Researcher: The target is a transposase IS200-like domain-containing protein from Muribaculaceae, possibly just one domain of it. The site spans strands, neighbouring helices and loops, and the binder is an antibody Fv.

Target: MKRRLYHICYTSHLEVFCRSYKDYCMMFNCIAQAMLKTQSNLLAYSIMSTHVHIICECFSPSDLVKRIRSSYVQMFNYRYCRRGSLGEESFFCDSLEGRRHVTTAISYVVRNPLHHEVCANPYAYPFSSIGQYFRDCRKKNKTS

Starting Fv: VH: QVQLKESGPGLVAPSQSLSITCTVSGFPLTRFILNWVRQPPGKGLEWLGMINTDGSTSYNSALKSRLSISKDNSKSQVFLKMNSLHTDDTARYYCARVYYIALGYWGQGTTLTVSS VL: DIQMTQSPASLSASVGETVTITCRASGNIFSLLAWYQQKQGKSPQLLVYYADRLLDGVPSRFSGSGSGTQYSLKINSLQPEDFGSYYCQHSYGTRFTFGGGTKLEIK

Modelled complex:
Amino acid sequence: MKRRLYHICYTSHLEVFCRSYKDYCMMFNCIAQAMLKTQSNLLAYSIMSTHVHIICECFSPSDLVKRIRSSYVQMFNYRYCRRGSLGEESFFCDSLEGRRHVTTAISYVVRNPLHHEVCANPYAYPFSSIGQYFRDCRKKNKTS
Amino acid sequence: QVQLKESGPGLVAPSQSLSITCTVSGFPLTRFILNWVRQPPGKGLEWLGMINTDGSTSYNSALKSRLSISKDNSKSQVFLKMNSLHTDDTARYYCARVYYIALGYWGQGTTLTVSS
Amino acid sequence: DIQMTQSPASLSASVGETVTITCRASGNIFSLLAWYQQKQGKSPQLLVYYADRLLDGVPSRFSGSGSGTQYSLKINSLQPEDFGSYYCQHSYGTRFTFGGGTKLEIK
Repeated sequence: MKRRLYHICYTSHLEVFCRSYKDYCMMFNCIAQAMLKTQSNLLAYSIMSTHVHIICECFSPSDLVKRIRSSYVQMFNYRYCRRGSLGEESFFCDSLEGRRHVTTAISYVVRNPLHHEVCANPYAYPFSSIGQYFRDCRKKNKTS
Repeated sequence: QVQLKESGPGLVAPSQSLSITCTVSGFPLTRFILNWVRQPPGKGLEWLGMINTDGSTSYNSALKSRLSISKDNSKSQVFLKMNSLHTDDTARYYCARVYYIALGYWGQGTTLTVSS
Repeated sequence: DIQMTQSPASLSASVGETVTITCRASGNIFSLLAWYQQKQGKSPQLLVYYADRLLDGVPSRFSGSGSGTQYSLKINSLQPEDFGSYYCQHSYGTRFTFGGGTKLEIK
């Protein structure tokens, strides 16, 4: 069984995923925990109020997305006293073929949504680390 | 080398059902999304739906009640089924594979004529 | 579903002219926008992805631009092989929705 590179996007249809800054942090924590549990490597991500992009190396993008969404919806429902699913059932997935495909997808994910919301390109493998993101997120909070 | 080829019945009577097969090669269906698109004669492209790596599907809202997309990963085949055919369903039917979150690879298409 | 409004529906131009085709989305598609060329009797071919990136092998006289809800395809110095139909398509929200198309004809 081999990890493969993917560009994953999942969206909300009628409701936003993130209503406040804390929700963005909760979403990232769900992503980070799912990466650890599935032995996946996070290369880049962006979290916007209506959708999430992830560039990663994983065994199964569907298993990864299921874990992230299940844990996030549980926390979201608890926080806002709500029930039921959140967002569209399916997700978008693009299998990344080669270095140029990967770097172009990372550029899109980091560049396009970066100026709108809490967005970071955490260096995981080989480019970012989950620990660095937590420190960067807290620094941004304190300066605001 | 990525290849996609559609095959279907060609001619079908109204109210019957359509079944079209897309046979792919050069990539595994376990890692790539496949899409169905149709084009009525002289008209534009209409997206029908897609099947994800895990078998989950997404459909054009206007046609959702009549469509079913499935696949057999071991045979490298994706299936489009459409019920309750009308003459308006006459079109060329394509399957297409995602590349850069766009439809980068297309089959040559197969024509379906719905006529009595 | 997010709808795509493509204009113009048809366009006549001479070789050497510059033309622009536009697409408007009914909601933000975050530059998940592609452009396709379709020659008579052929399958569509991808030209532009992520709104402004050219697929390898596409001539540099093609360029895509836009963000949010407004997008354009520009073709500089039209060549005889550029005549045909053009389609935009968004891929936001597990949907792949096409615009109505633009038929580009020789004057």

Modeller: Numbering runs sequentially along each chain. Binder residues carry VH or VL, and the rest are the target's. All structures and binding effects here are computed estimates, untested by experiment. Each step is compared with the baseline, the best design so far.

Researcher: Is the VH Tyr100Phe variant a weaker or stronger partner for the target?

Modeller: Weaker, the predictions say. The tyrosine lies against His101 and Thr104, and its backbone hydrogen-bonds to Asp94. With phenylalanine, the Fv docks differently and the ring meets His13 and Leu14. The hydroxyl may help select the original orientation.

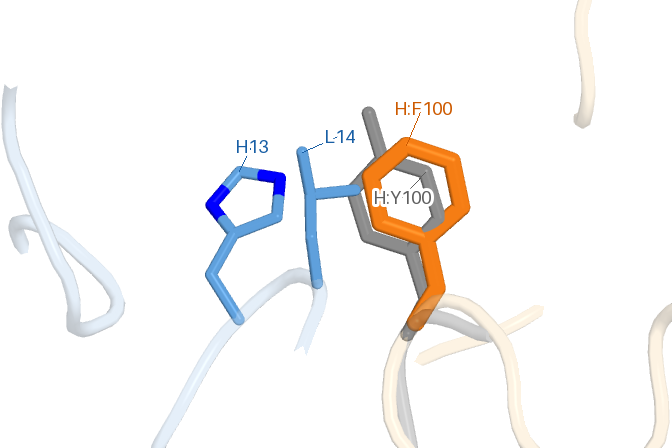
VH Tyr100Phe near His13 and Leu14, with the old binder overlaid on the new pose (old side chain gray, new orange, target blue). Here and below, any dashes link polar atoms that lie close in one sampled model; the text counts only contacts that most of the models share.

Researcher: What does VL Ser31Thr do to the strength of the complex?

Modeller: Nothing notable is predicted. Serine only grazes Tyr108, whereas threonine hydrogen-bonds to it and touches His115. Meanwhile VL Tyr50 loses Ala105, so gains and losses may cancel. Serine stays.

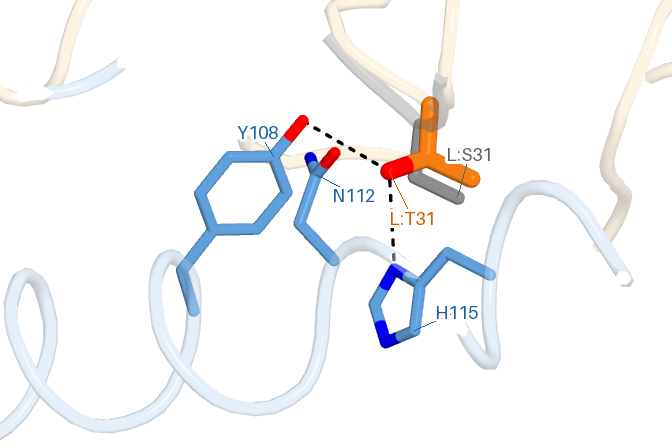
VL Ser31Thr with Tyr108, Asn112 and His115.

Researcher: Does VH Asp54Ile favour binding or disfavour it?

Modeller: It strongly disfavours predicted binding. The aspartate, in CDR-H2, rests against Ser62. With isoleucine, no reliable pose emerges. A branched hydrophobic group may suit this polar spot poorly.

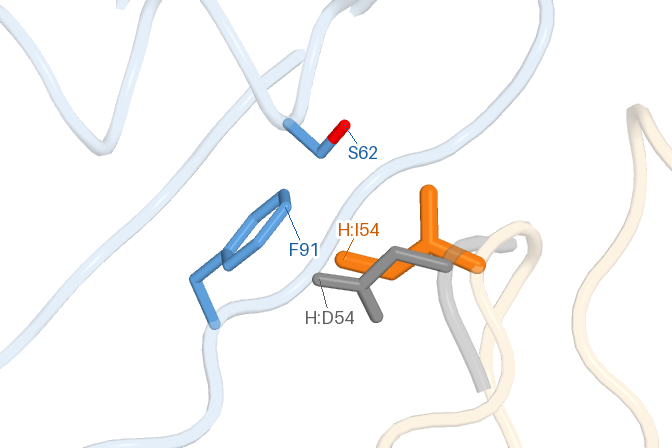
VH Asp54Ile with Ser62 and Phe91.

Researcher: If the VL Leu55Ala variant were made, would it lose grip on the target?

Modeller: No, its grip is expected to tighten, and it becomes the baseline. Neither residue makes lasting contact with the target, so contacts don't explain the gain. A smaller side chain might let CDR-L2 settle differently.

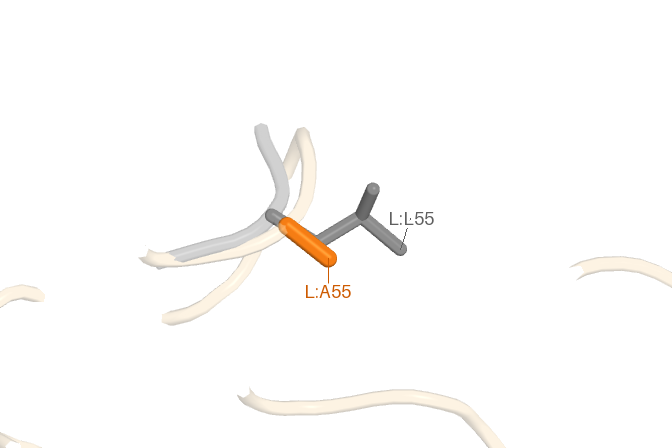
VL Leu55Ala, with no target residue close enough to draw.

Researcher: Is VH Asp54Gly a weaker or stronger partner?

Modeller: Much weaker, as modelled. The side chain that meets Ser62 is gone, and again there is no trustworthy pose. Since glycine fares like isoleucine, bulk alone cannot be the trouble. Aspartate's charge or its influence on loop shape probably matters.

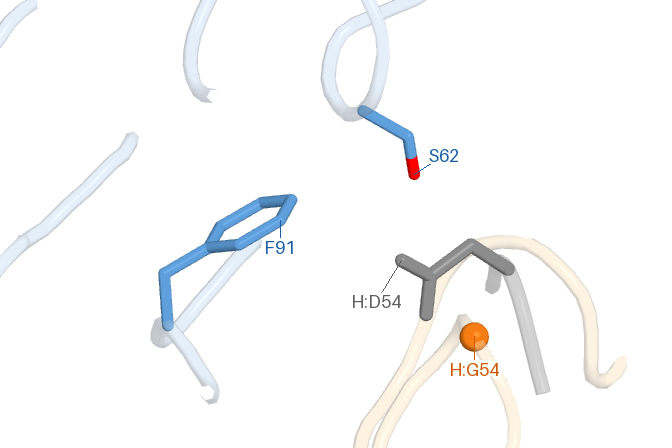
VH Asp54Gly with Ser62 and Phe91.

Researcher: What does VL Ser31Asp do to the complex?

Modeller: It is predicted to strengthen it, and joins VL Leu55Ala in the baseline. Where serine brushes Tyr108, aspartate forms a salt bridge with Arg111, hydrogen-bonds to His115, and lies against His115 and His116. VL Tyr50 also gains a backbone hydrogen bond to Arg111. Neutral threonine brings no benefit here, which suggests that charge pairing is what counts.

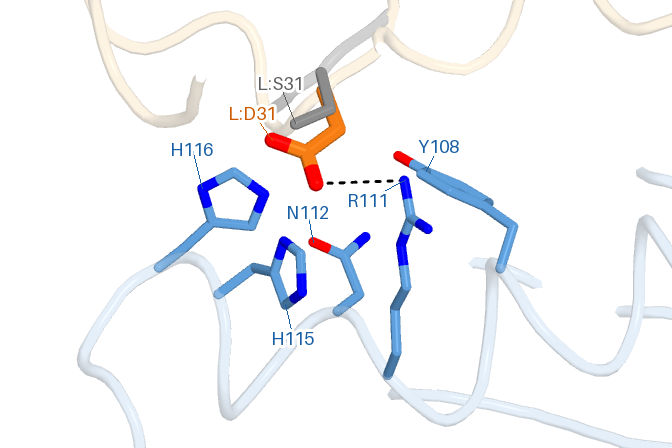
VL Ser31Asp with Tyr108, Arg111, Asn112, His115 and His116.

Researcher: Does VL Tyr92Ser favour binding?

Modeller: It disfavours it in the predictions. The CDR-L3 tyrosine covers Thr11 and His51, while serine only skims His13, Glu88 and Phe92. It keeps a hydroxyl but apparently lacks the reach and surface of the ring.

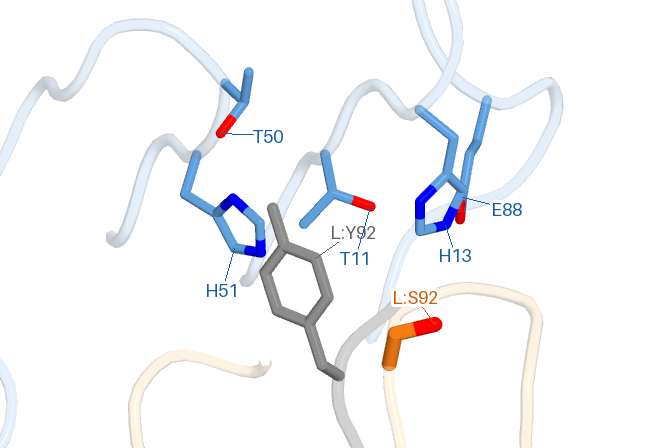
VL Tyr92Ser with Thr11, His13, Thr50, His51 and Glu88.

Researcher: Would VL Gly93Trp lose grip?

Modeller: Yes, its modelled grip loosens. Glycine has only glancing contacts, while tryptophan presses on Thr11 and His13. VL Ser67 gains His115 and VL Thr94 gains Phe92. However, VH Asn52 and VH Ser56 lose their hydrogen bonds to Ser90, and VL Thr94 loses its backbone bond to Glu88. The bulky ring seems to cost its neighbours more than it adds.

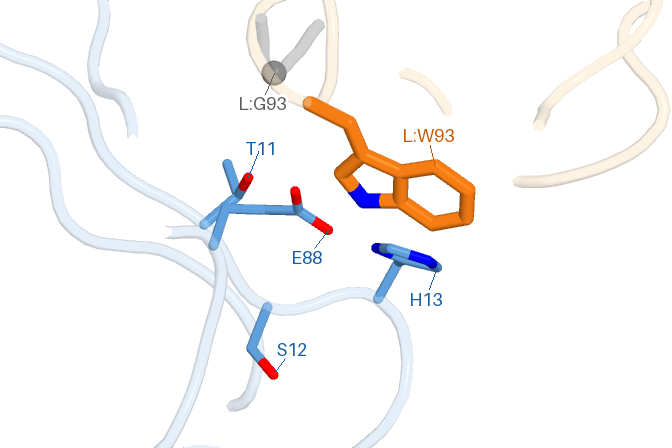
VL Gly93Trp with Thr11, Ser12, His13 and Glu88.

Researcher: Is VL Tyr49Gln a weaker or stronger partner?

Modeller: Far weaker, by prediction. This framework tyrosine sits against the helix at Thr104, and the glutamine variant finds no dependable pose. A flexible amide probably cannot replace a flat ring that may also support the nearby loops.

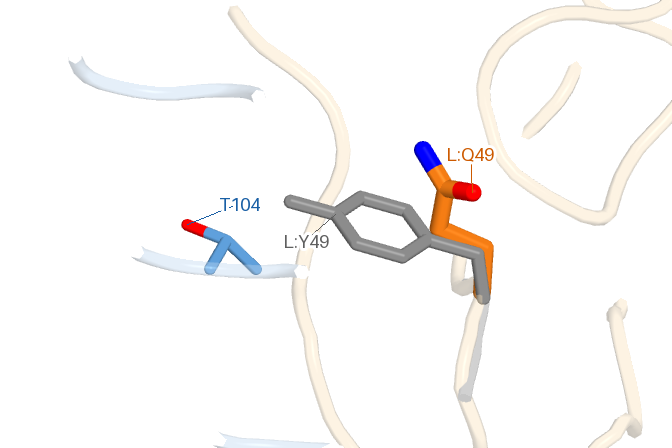
VL Tyr49Gln with Thr104, the variant overlaid on the baseline pose.

Researcher: What does VL Tyr50Thr do to the strength of the complex?

Modeller: It weakens it greatly in the model. Tyrosine spans Thr104, Ala105 and Tyr108, with its backbone bonded to Arg111, while threonine holds no consistent contact. The pose shifts, VH Phe32 and VH Arg97 lose Glu97, and VH Tyr99 loses His101. The ring appears to help position both chains.

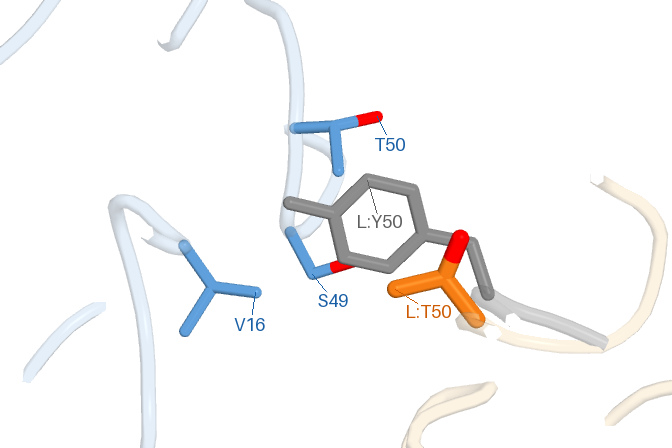
VL Tyr50Thr near Val16, Ser49 and Thr50 of the target, with the old binder overlaid on the new pose.

Researcher: Does VL Leu32Phe favour binding or disfavour it?

Modeller: It is computed to disfavour it heavily. Leucine touches Tyr108. Phenylalanine keeps that contact and reaches Cys9 and His53, and VL Tyr92 gains hydrogen bonds to His13 and Thr50. But VH Val98 and VH Ile101 lose Asp94, including the latter's backbone hydrogen bond. The larger ring may lever CDR-H3 away from that strand.

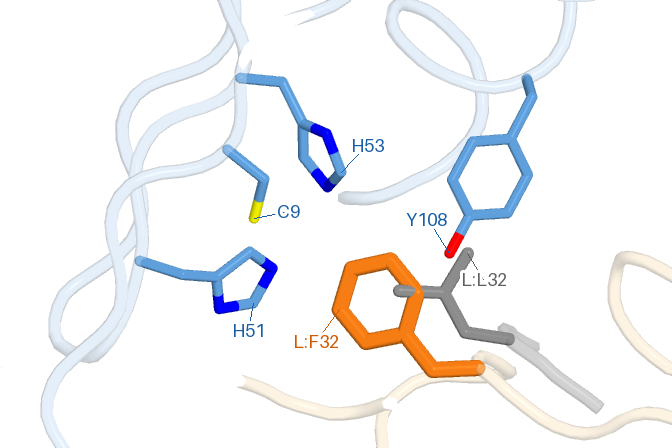
VL Leu32Phe with Cys9, His51, His53 and Tyr108.

Researcher: If VH Arg31Tyr were made, would it lose grip?

Modeller: No, its predicted grip stays about the same, and arginine is kept. The arginine hydrogen-bonds to Ser95 but lies against the like-charged Arg4. Tyrosine still touches Arg4 without that repulsion, yet the Ser95 bond goes, as do those from VH Asn52 and VH Ser56 to Ser90. The effects plausibly offset each other.

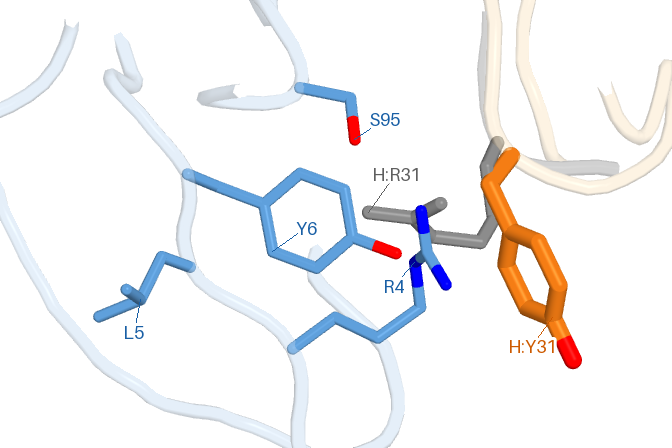
VH Arg31Tyr with Arg4, Leu5, Tyr6 and Ser95.

Researcher: Is VL Tyr50Phe a weaker or stronger partner?

Modeller: Weaker in the predictions, though less drastically than threonine. Phenylalanine retains Thr104, Tyr108 and the backbone bond to Arg111. It loses Ala105, and VL Thr94 loses its backbone bond to Glu88. The ring seems to do much of the work, with the hydroxyl completing the fit.

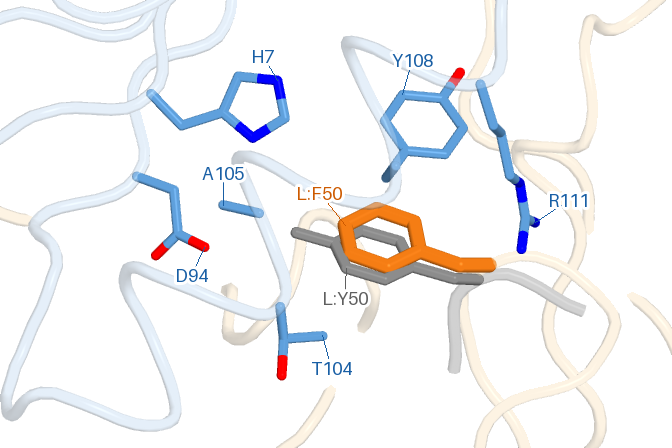
VL Tyr50Phe with His7, Asp94, Thr104, Ala105, Tyr108 and Arg111.

Researcher: What does VL Tyr50His do to the complex?

Modeller: It is expected to weaken it severely. Tyrosine's seat on the helix gives way to no credible pose at all. Aromatic character alone seems insufficient, perhaps because histidine is too small and polar to cover this surface.

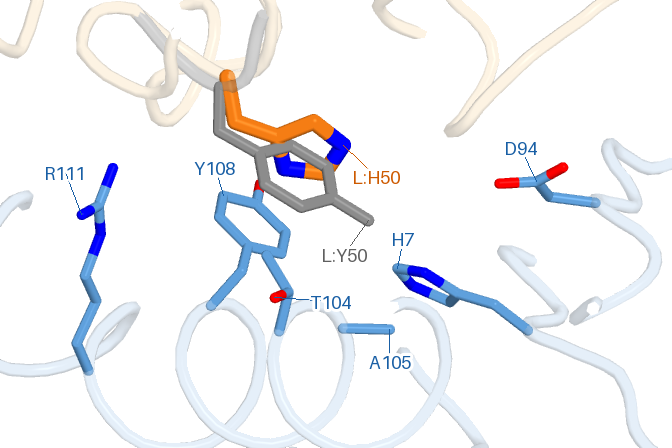
VL Tyr50His with His7, Asp94, Thr104, Ala105, Tyr108 and Arg111, the variant overlaid on the baseline pose.

Researcher: Does VH Ile101Met favour binding or disfavour it?

Modeller: It favours predicted binding and enters the baseline. Methionine keeps isoleucine's contacts with His7, Phe92 and Asp94, including the backbone hydrogen bond, and adds Cys93. VH Met50 and VL Ser91 also close in on Phe92. An unbranched, flexible chain likely fits the strand surface more snugly.

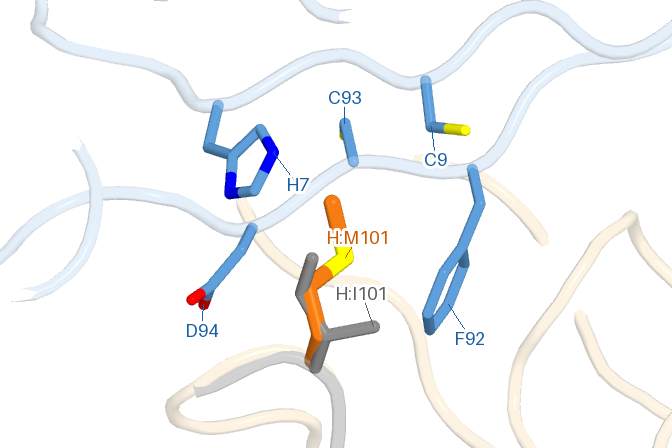
VH Ile101Met with His7, Cys9, Phe92, Cys93 and Asp94.

Researcher: Which design comes out best overall?

Modeller: The one carrying VL Ser31Asp/Leu55Ala and VH Ile101Met. It is predicted to bind far better than the start, with a confidently modelled interface.

Final Fv: VH: QVQLKESGPGLVAPSQSLSITCTVSGFPLTRFILNWVRQPPGKGLEWLGMINTDGSTSYNSALKSRLSISKDNSKSQVFLKMNSLHTDDTARYYCARVYYMALGYWGQGTTLTVSS VL: DIQMTQSPASLSASVGETVTITCRASGNIFDLLAWYQQKQGKSPQLLVYYADRLADGVPSRFSGSGSGTQYSLKINSLQPEDFGSYYCQHSYGTRFTFGGGTKLEIK

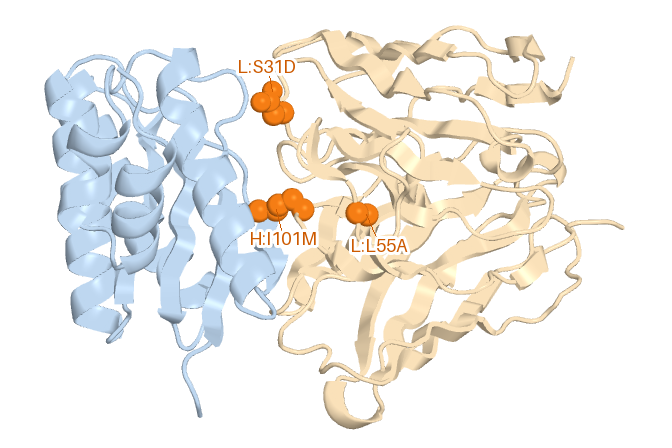
The final complex, with the target pale blue, the binder pale orange and side chains that differ from the start as orange spheres.

Researcher: So what does this target want from a binder?

Modeller: The predictions favour two well-covered surfaces. On the strand from Phe92 to Asp94, they favour a flexible hydrophobic methionine at VH 101 and intact backbone hydrogen bonds from CDR-H3. On the helix from His101 to Tyr108, they favour tyrosines at VH 100, VL 49 and VL 50, with leucine at VL 32. Another tyrosine, at VL 92, covers Thr11 and His51.

Around these, they favour aspartate at VL 31 to pair with Arg111, aspartate at VH 54, and small residues at VL 55 and VL 93. The final model also has salt bridges from VL Asp52 to Arg111, VL Asp56 to Arg100 and VH Arg97 to Glu97, though no step tests them.

They argue against trimming those tyrosines, even by a hydroxyl at VH 100 or VL 50, and against large rings at VL 32 or VL 93, where new contacts come at the expense of existing hydrogen bonds.